Substitutions in a minibinder against a Polyporaceae cupredoxin

Target, a cupredoxin from Polyporaceae: MLGMRVAAAFSTLASAAVAIAQSNTIINVGEISGEPTFWFDPPHVKVTEVNSTVTFVFRKPGNHTVAQSSYAKPCEPLDGGFNSGFFFVDSSSGTGTWNLTITDVNTPIWFYCAQQISEVHCELGMVGVINPPATGDAFDQFVYRANAATTVVYPSTALTGIGAFATAAVGPQ

Starting binder: MLTKEQKKAFNKMVEDYKKNGTLTVPLGAEPDVKIDFDFFDELYEYKRKNPKLTIKFKKGIKK

The predicted pose of the binder on its target:
Amino acid sequence: MLGMRVAAAFSTLASAAVAIAQSNTIINVGEISGEPTFWFDPPHVKVTEVNSTVTFVFRKPGNHTVAQSSYAKPCEPLDGGFNSGFFFVDSSSGTGTWNLTITDVNTPIWFYCAQQISEVHCELGMVGVINPPATGDAFDQFVYRANAATTVVYPSTALTGIGAFATAAVGPQ
Amino acid sequence: MLTKEQKKAFNKMVEDYKKNGTLTVPLGAEPDVKIDFDFFDELYEYKRKNPKLTIKFKKGIKK
């Protein structure tokens, strides 16, 4: 009878996270300094490393989206763009989050809130950009175009976009 | 950094806010002062320090 030879070398290869220069950047949705506001704060951010994340935080009572647009049409969805869907937060909710993983750090990622019940958030300037162009008056024109929009389009929910993809939401929704 | 012209415009907006309770940003196709990322950074910082401030973007200003 063969003796018990247990060569159970369970090598737990913990995948080493590629830790170099990856970052997480926070954008508050619908608040600035704890006050409900129909804006993203900050409205523009820079992300230099592929696989860094941008976390959208939904803390204050409200109902907002993060939806990808083109620069030319800030209140309309980009074909193949991401959309979080509505994050509803009420006074009894905890904090919700929606995480984008940035896969293209060389192309601007434009986004807007598609909420238009009672107020049209995109026309109030509820827009933003990840990696704005370096010659960069583009954001003021993006806000101006959003403010001048006559149509705001709510896209279907999509986790995958152009230059980024989202993971599942965390917290109340 | 804001230019002298941008600082003057920003200070004017703050003075109007102190009188009227609303800070109005004069966006437009051809704004009288450049409203760039530095201007927006200053505006958002002012809002963070004054969280109950109401900010509006003035729509369709011509001239």

All structures and effects on binding described here are computed rather than measured, and they may be mistaken.

Step 1. P51A scores below the starting design, which remains the current lead. Binder Pro51 sits in a loop and rests against target Glu35, while the alanine variant cannot be placed on the target reliably. Proline restricts the backbone, so it may hold this loop in a shape that fits.

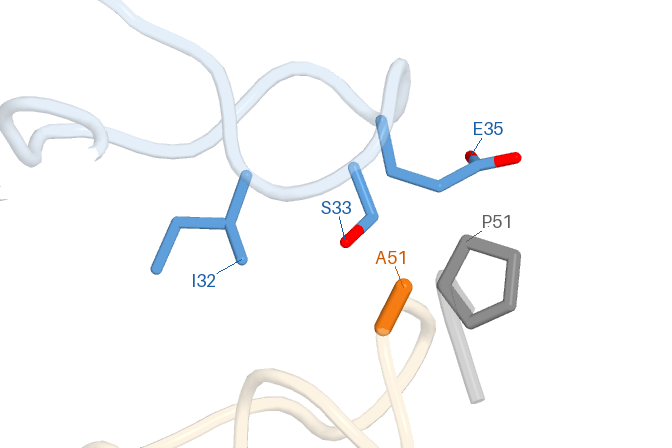
P51A near target Ile32, Ser33 and Glu35, with the old side chain gray, the new one orange and the target's residues blue. Throughout, dashed lines are the polar contacts of just the one model drawn; the text follows the consensus of the predictions, so the two can differ.

Step 2. R48A falls far below the current lead. From the binder's second helix, Arg48 lies against target Ile32, hydrogen-bonds with Ser33 through a backbone group and forms a salt bridge with target Asp41. Alanine has neither the reach nor the charge for this role, which may be why no dependable pose emerges.

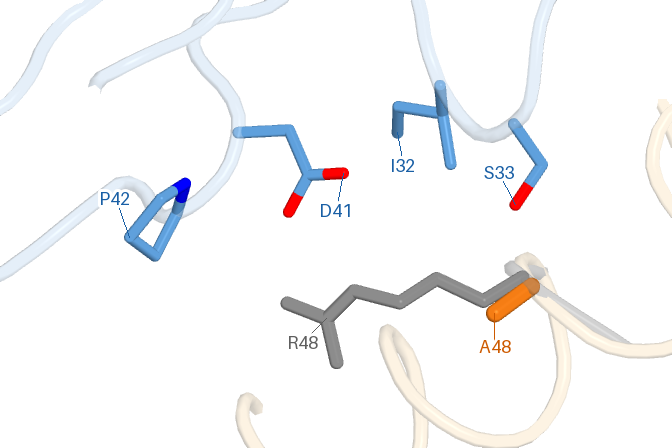
R48A laid onto the earlier design's pose, with target Ile32, Ser33, Asp41 and Pro42.

Step 3. K34F+F37D+Y44R also scores far below the current lead. In the lead, the binder's loop residue Lys34 pairs with target Asp137. On the second helix, binder Phe37 covers target His44, Pro132, Gly136 and Phe139, and binder Tyr44 meets target Ile32, Trp39, Asp41 and Pro43. The variant, whose placement is uncertain, removes a salt-bridging charge and puts charges at largely nonpolar sites, but these effects cannot be separated.

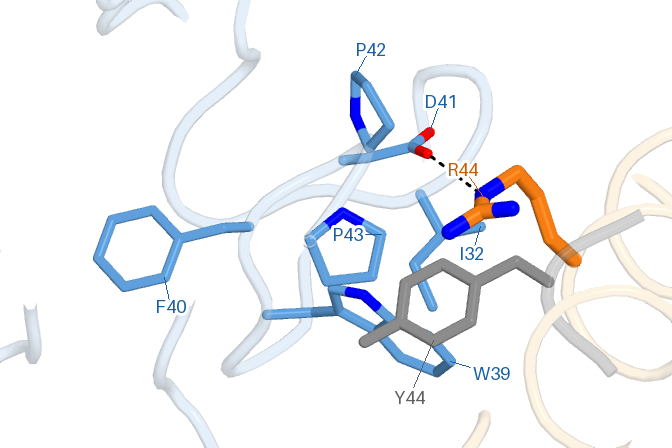
Y44R with target Ile32, Trp39, Phe40, Asp41, Pro42 and Pro43.

Step 4. With F40Y, the design scores below the current lead. Binder Phe40, in the second helix, presses against Phe139, Asp140 and Val143 on a helical stretch of the target. Tyrosine adds only a hydroxyl, yet the binding mode becomes unclear, suggesting that this site has little tolerance for a longer, polar ring tip.

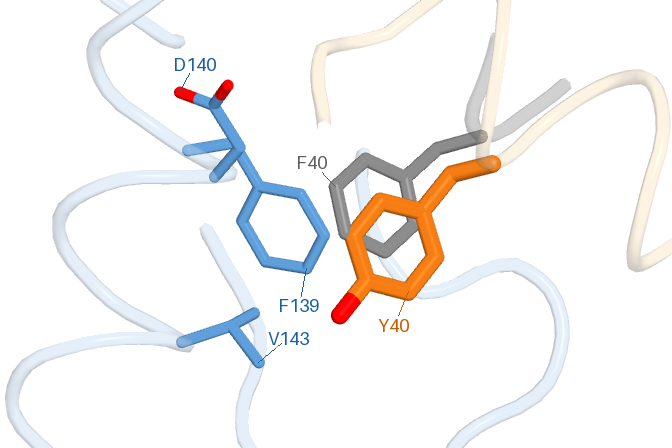
F40Y beside target Phe139, Asp140 and Val143.

Step 5. A29L scores about level with the current lead and is not kept. Binder Ala29, in a loop, touches target Tyr144, whereas leucine makes no lasting contact. Elsewhere, binder Lys59 moves from target Asn147 to Tyr144, and binder Phe57 gains contact with target Gly125 and a backbone hydrogen bond with Asn147. The gains and losses may roughly cancel.

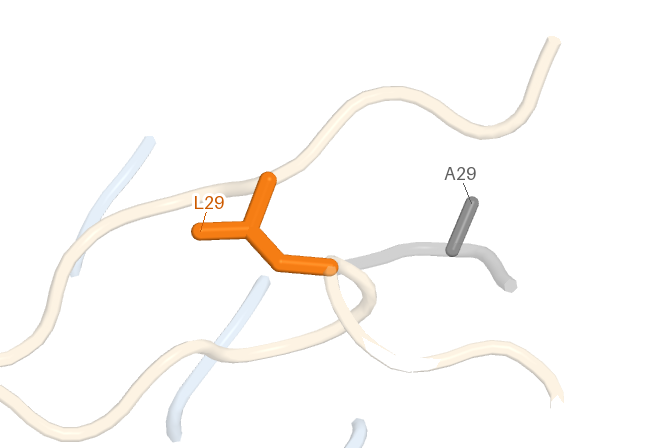
A29L with the old binder laid onto the new pose and no target residue close enough to be drawn.

Step 6. A29S comes in below the current lead. The methyl group of binder Ala29, which faces target Tyr144, acquires a hydroxyl, and the model no longer settles on a pose. Since leucine is tolerated here, polarity is a likelier problem than size.

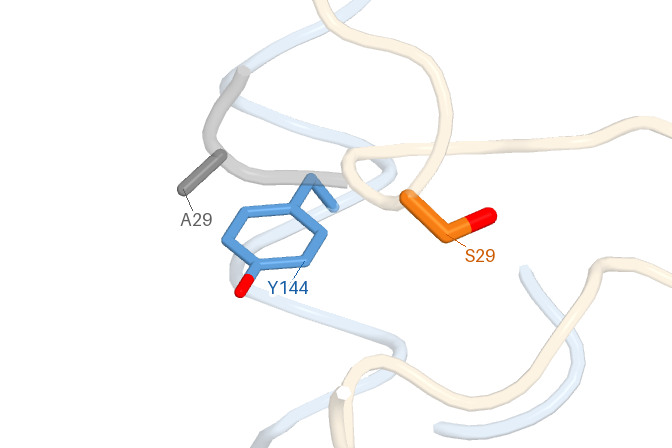
A29S laid onto the earlier design's pose, next to target Tyr144.

Step 7. R48F scores far below the current lead, with no reliable placement. Phenylalanine at binder position 48 could in principle cover target Ile32, but it cannot replace arginine's salt bridge to target Asp41. Taken with R48A, this suggests that the site needs a long, positive side chain and that bulk is no substitute.

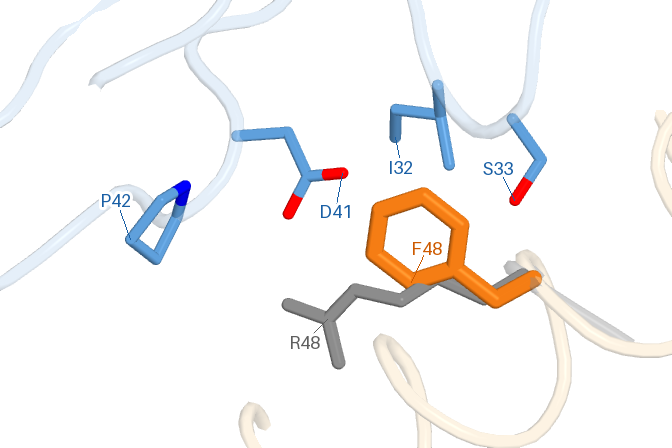
R48F laid onto the earlier design's pose, with target Ile32, Ser33, Asp41 and Pro42.

Step 8. I35L+D41Q+F57Y lands far below the current lead. In the lead, the binder's loop residue Ile35 grazes target Asp140, its helical Asp41 hydrogen-bonds to target His44, and its Phe57, on the second strand, lies against target Trp39 and Val143. Lengthening the hydrogen-bonding side chain or adding a hydroxyl at a nonpolar site could each do harm, but the pose is too uncertain to single out a cause.

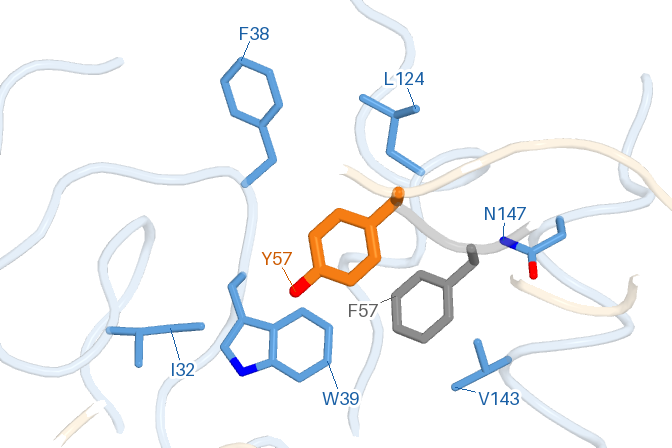
F57Y among target Ile32, Phe38, Trp39, Leu124, Val143 and Asn147.

Step 9. D41S scores below the current lead and leaves the complex poorly defined. Serine can form hydrogen bonds, but it is shorter than binder Asp41 and uncharged. The link to target His44 probably depends on the reach or charge of the carboxylate.

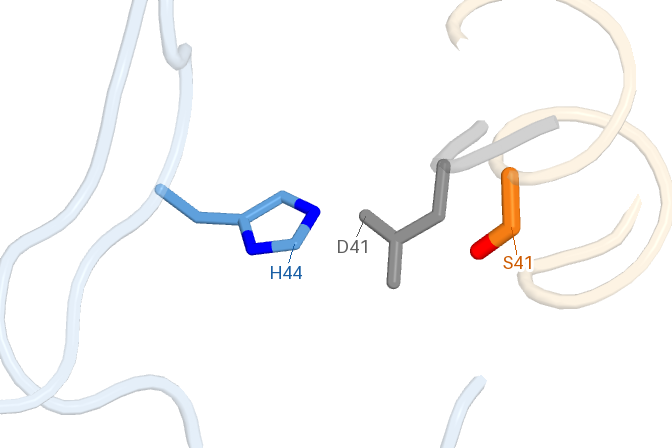
D41S opposite target His44.

Step 10. N11D+L27I+A29P scores above the current lead and replaces it. On the binder's first strand, Ile27 keeps leucine's contacts with target Val143 and Tyr144 and also reaches Asn147. Binder Pro29 rests on target Tyr144 as alanine did, while position 11, in the first helix, has no stable target contact before or after. Binder Lys47 gains contact with target Thr37, and binder Phe57 with target Gly125. Isoleucine suits strands and proline stiffens loops, so both may steady this region, though no substitution can be credited individually.

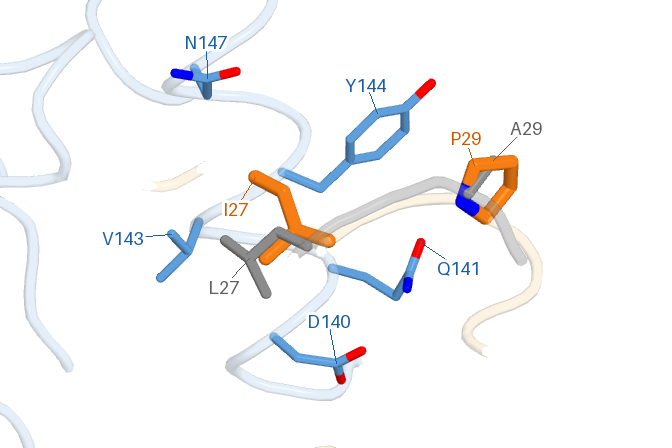
L27I and A29P with target Asp140, Gln141, Val143, Tyr144 and Asn147.

Step 11. P31E scores below the new lead. The binder's loop residue Pro31 only brushes target Asp140 and Gln141, and glutamate holds no contact there. Binder Gly28 also loses its backbone hydrogen bond with target Gln141, and binder Ile35 leaves target Asp140. A looser loop, or repulsion between glutamate and Asp140, could account for this.

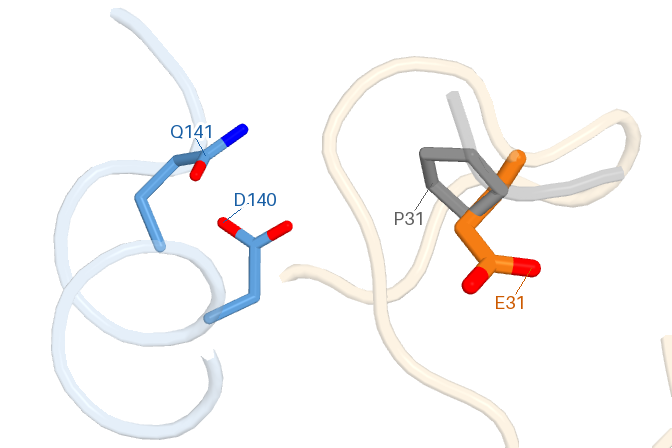
P31E near target Asp140 and Gln141.

Step 12. Y44P drops far below the current lead, and no convincing pose is found. The substitution removes the binder ring that spans target Ile32, Trp39, Asp41 and Pro43. Proline also lacks the backbone NH needed within a helix, so it may distort the binder's second helix as well.

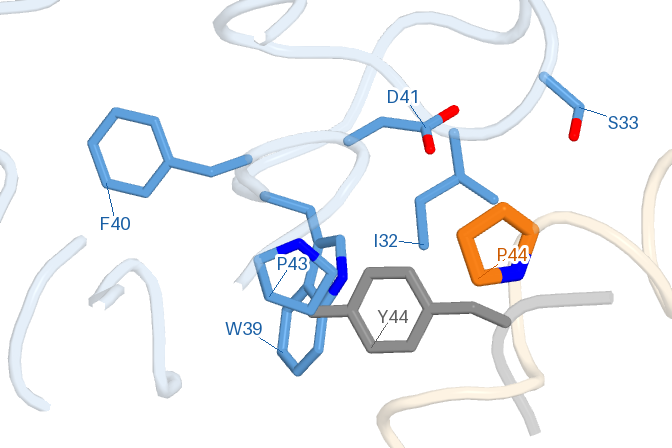
Y44P with target Ile32, Ser33, Trp39, Phe40, Asp41 and Pro43.

Step 13. L53A scores above the current lead and is carried forward. Neither leucine nor alanine at this binder loop position makes sustained contact with the target, but neighboring Lys52 gains packing against target Glu35. The effect is presumably indirect, perhaps through the way the loop settles.

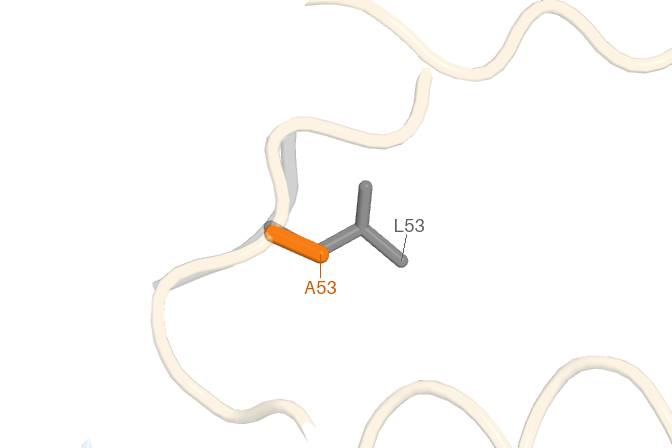
L53A, with no target residue close enough to be drawn.

Step 14. F37L+F40Y+K52E scores far below the current lead. Binder Leu37 keeps phenylalanine's contacts with target His44, Pro132 and Phe139. Binder Tyr40 hydrogen-bonds to target Asp140 but loses Val143, and binder Glu52 gives up lysine's packing and salt bridge with target Glu35, which it would tend to repel. Binder Lys34 gains target Gly136, but Ile27, Lys47 and Pro51 lose target Val143, Thr37 and Glu35, respectively. The changes at positions 40 and 52 are both plausible causes.

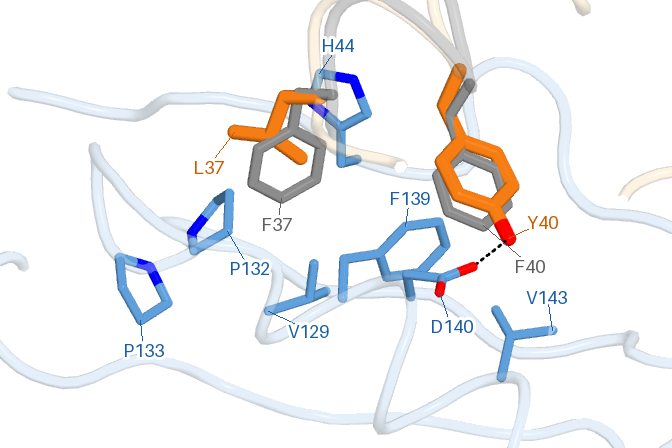
F37L and F40Y with target His44, Pro132, Phe139, Asp140 and Val143.

Step 15. L43E ends up far below the current lead, without a trustworthy pose. Binder Leu43, in the second helix, makes only glancing contact with target Trp39, which hardly explains so large a drop. Leucine may support the binder's own fold, or a charge may be poorly tolerated beside the tryptophan.

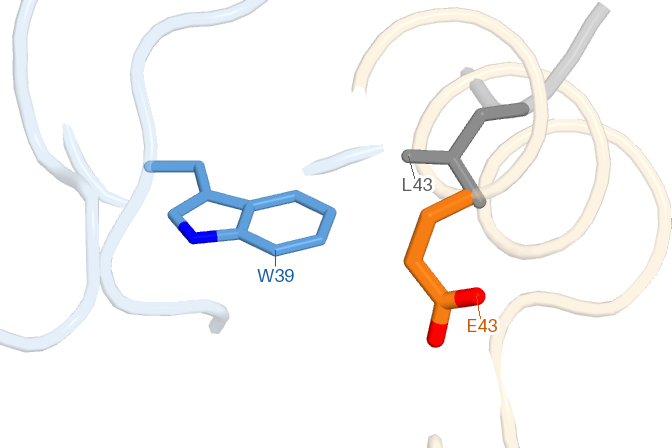
L43E next to target Trp39.

Step 16. F40Y, now made alone on the current lead, scores far below it. Binder Tyr40 stays against target Phe139 and Asp140 but again loses Val143, and a new hydrogen bond from binder Tyr44 to the backbone of target Phe40 does not compensate. This substitution could be enough to explain step 14, and it points to a need for an unsubstituted, nonpolar ring near Val143.

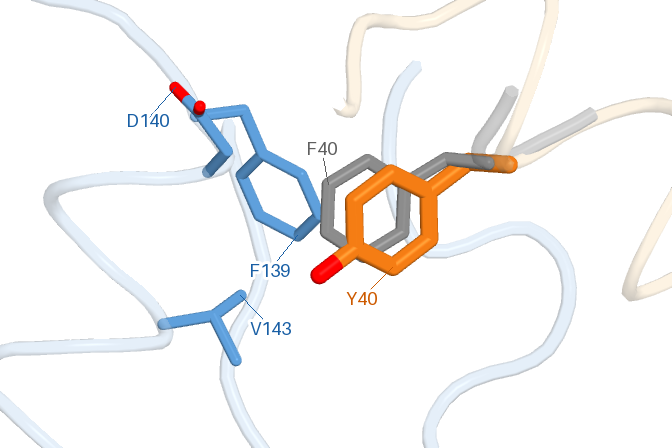
F40Y with target Phe139, Asp140 and Val143.

Step 17. P51R scores far below the current lead. Arginine at binder position 51 might be expected to pair with target Glu35, which proline touches, yet the variant has no well-defined pose. Like P51A, this suggests that proline's backbone shape is what counts here.

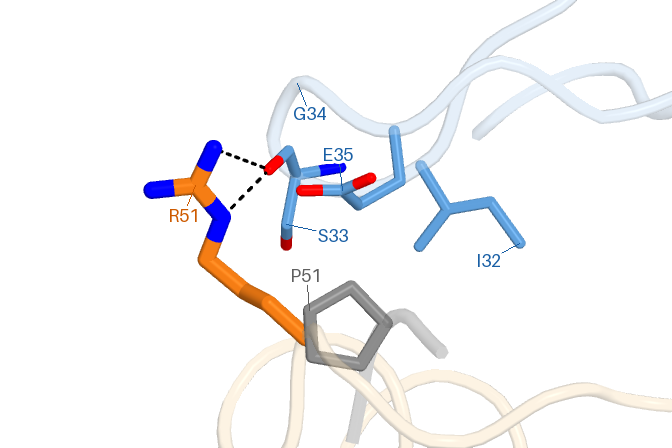
P51R near target Ile32, Ser33, Gly34 and Glu35.

Step 18. F37L by itself scores above the current lead and takes its place. Binder Leu37 meets target His44, Pro132 and Phe139 just as phenylalanine did, so the contacts do not explain the gain. A smaller side chain that is still hydrophobic may fit more comfortably. In step 14, the accompanying substitutions apparently masked this benefit.

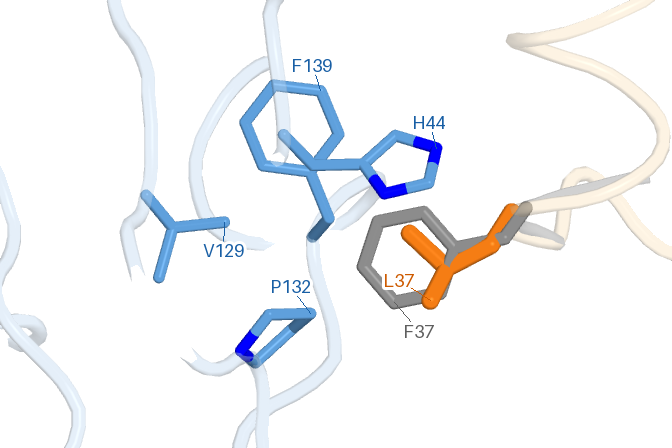
F37L with target His44, Val129, Pro132 and Phe139.

Step 19. Y44I scores below the current lead. Binder Ile44 retains target Trp39 and Pro43 but no longer reaches target Ile32 or Asp41. Binder Arg48 loses target Ile32 and trades its backbone hydrogen bond with Ser33 for simple packing, while binder Lys47 loses target Thr37. New contacts from binder Phe40 to target Trp39 and binder Phe57 to target Leu124 do not make up the difference. Tyrosine's broad ring appears to help seat its neighbors.

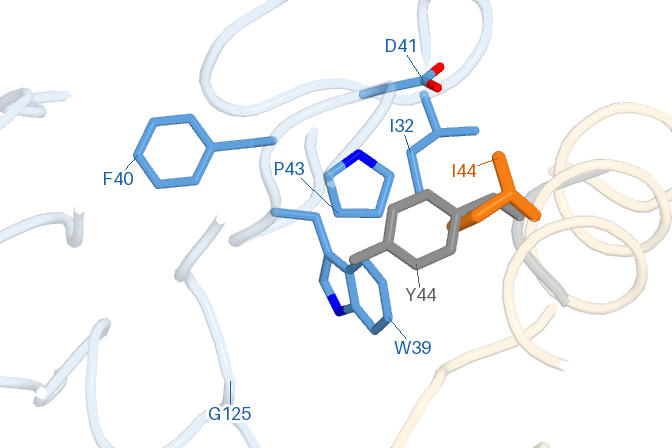
Y44I with target Ile32, Trp39, Phe40, Asp41, Pro43 and Gly125.

The best design overall is the lead from step 18, carrying N11D+L27I+A29P+F37L+L53A. It scores far above the starting design, and its interface is predicted with confidence.

Final binder: MLTKEQKKAFDKMVEDYKKNGTLTVPIGPEPDVKIDLDFFDELYEYKRKNPKATIKFKKGIKK

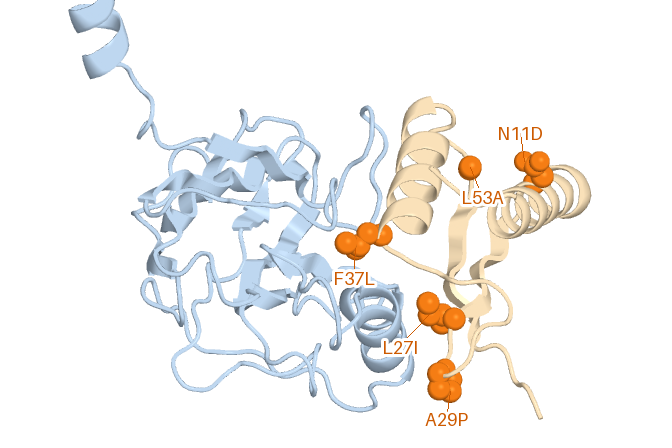
The final complex, with the target pale blue, the binder pale orange and the side chains that differ from the start as orange spheres.

Against this target, the predictions favor a binder whose second helix bridges the target's loops and its helical patch. That helix wants leucine at position 37 against target His44, Pro132 and Phe139, phenylalanine at 40 against Phe139 and Val143, and tyrosine at 44 across Ile32, Trp39 and Pro43. Its favored polar anchors are binder Asp41, paired with target His44, and binder Arg48, paired with target Asp41.

Around that helix, the favored design places binder Ile27 and Pro29 at target Tyr144, and binder Ile55 and Phe57 on target Trp39. Binder Pro51 and the positive Lys52 face target Glu35, with a small residue behind them at 53. Support for the strand residues, Pro29 and Lys52 comes from modelled contacts or combined substitutions and is less direct.

The predictions argue against adding a hydroxyl at binder position 29 or 40, putting glutamate at 31 or 43, shortening Asp41, and replacing Tyr44, Arg48 or Pro51. They reward modest nonpolar adjustments that leave these anchors in place.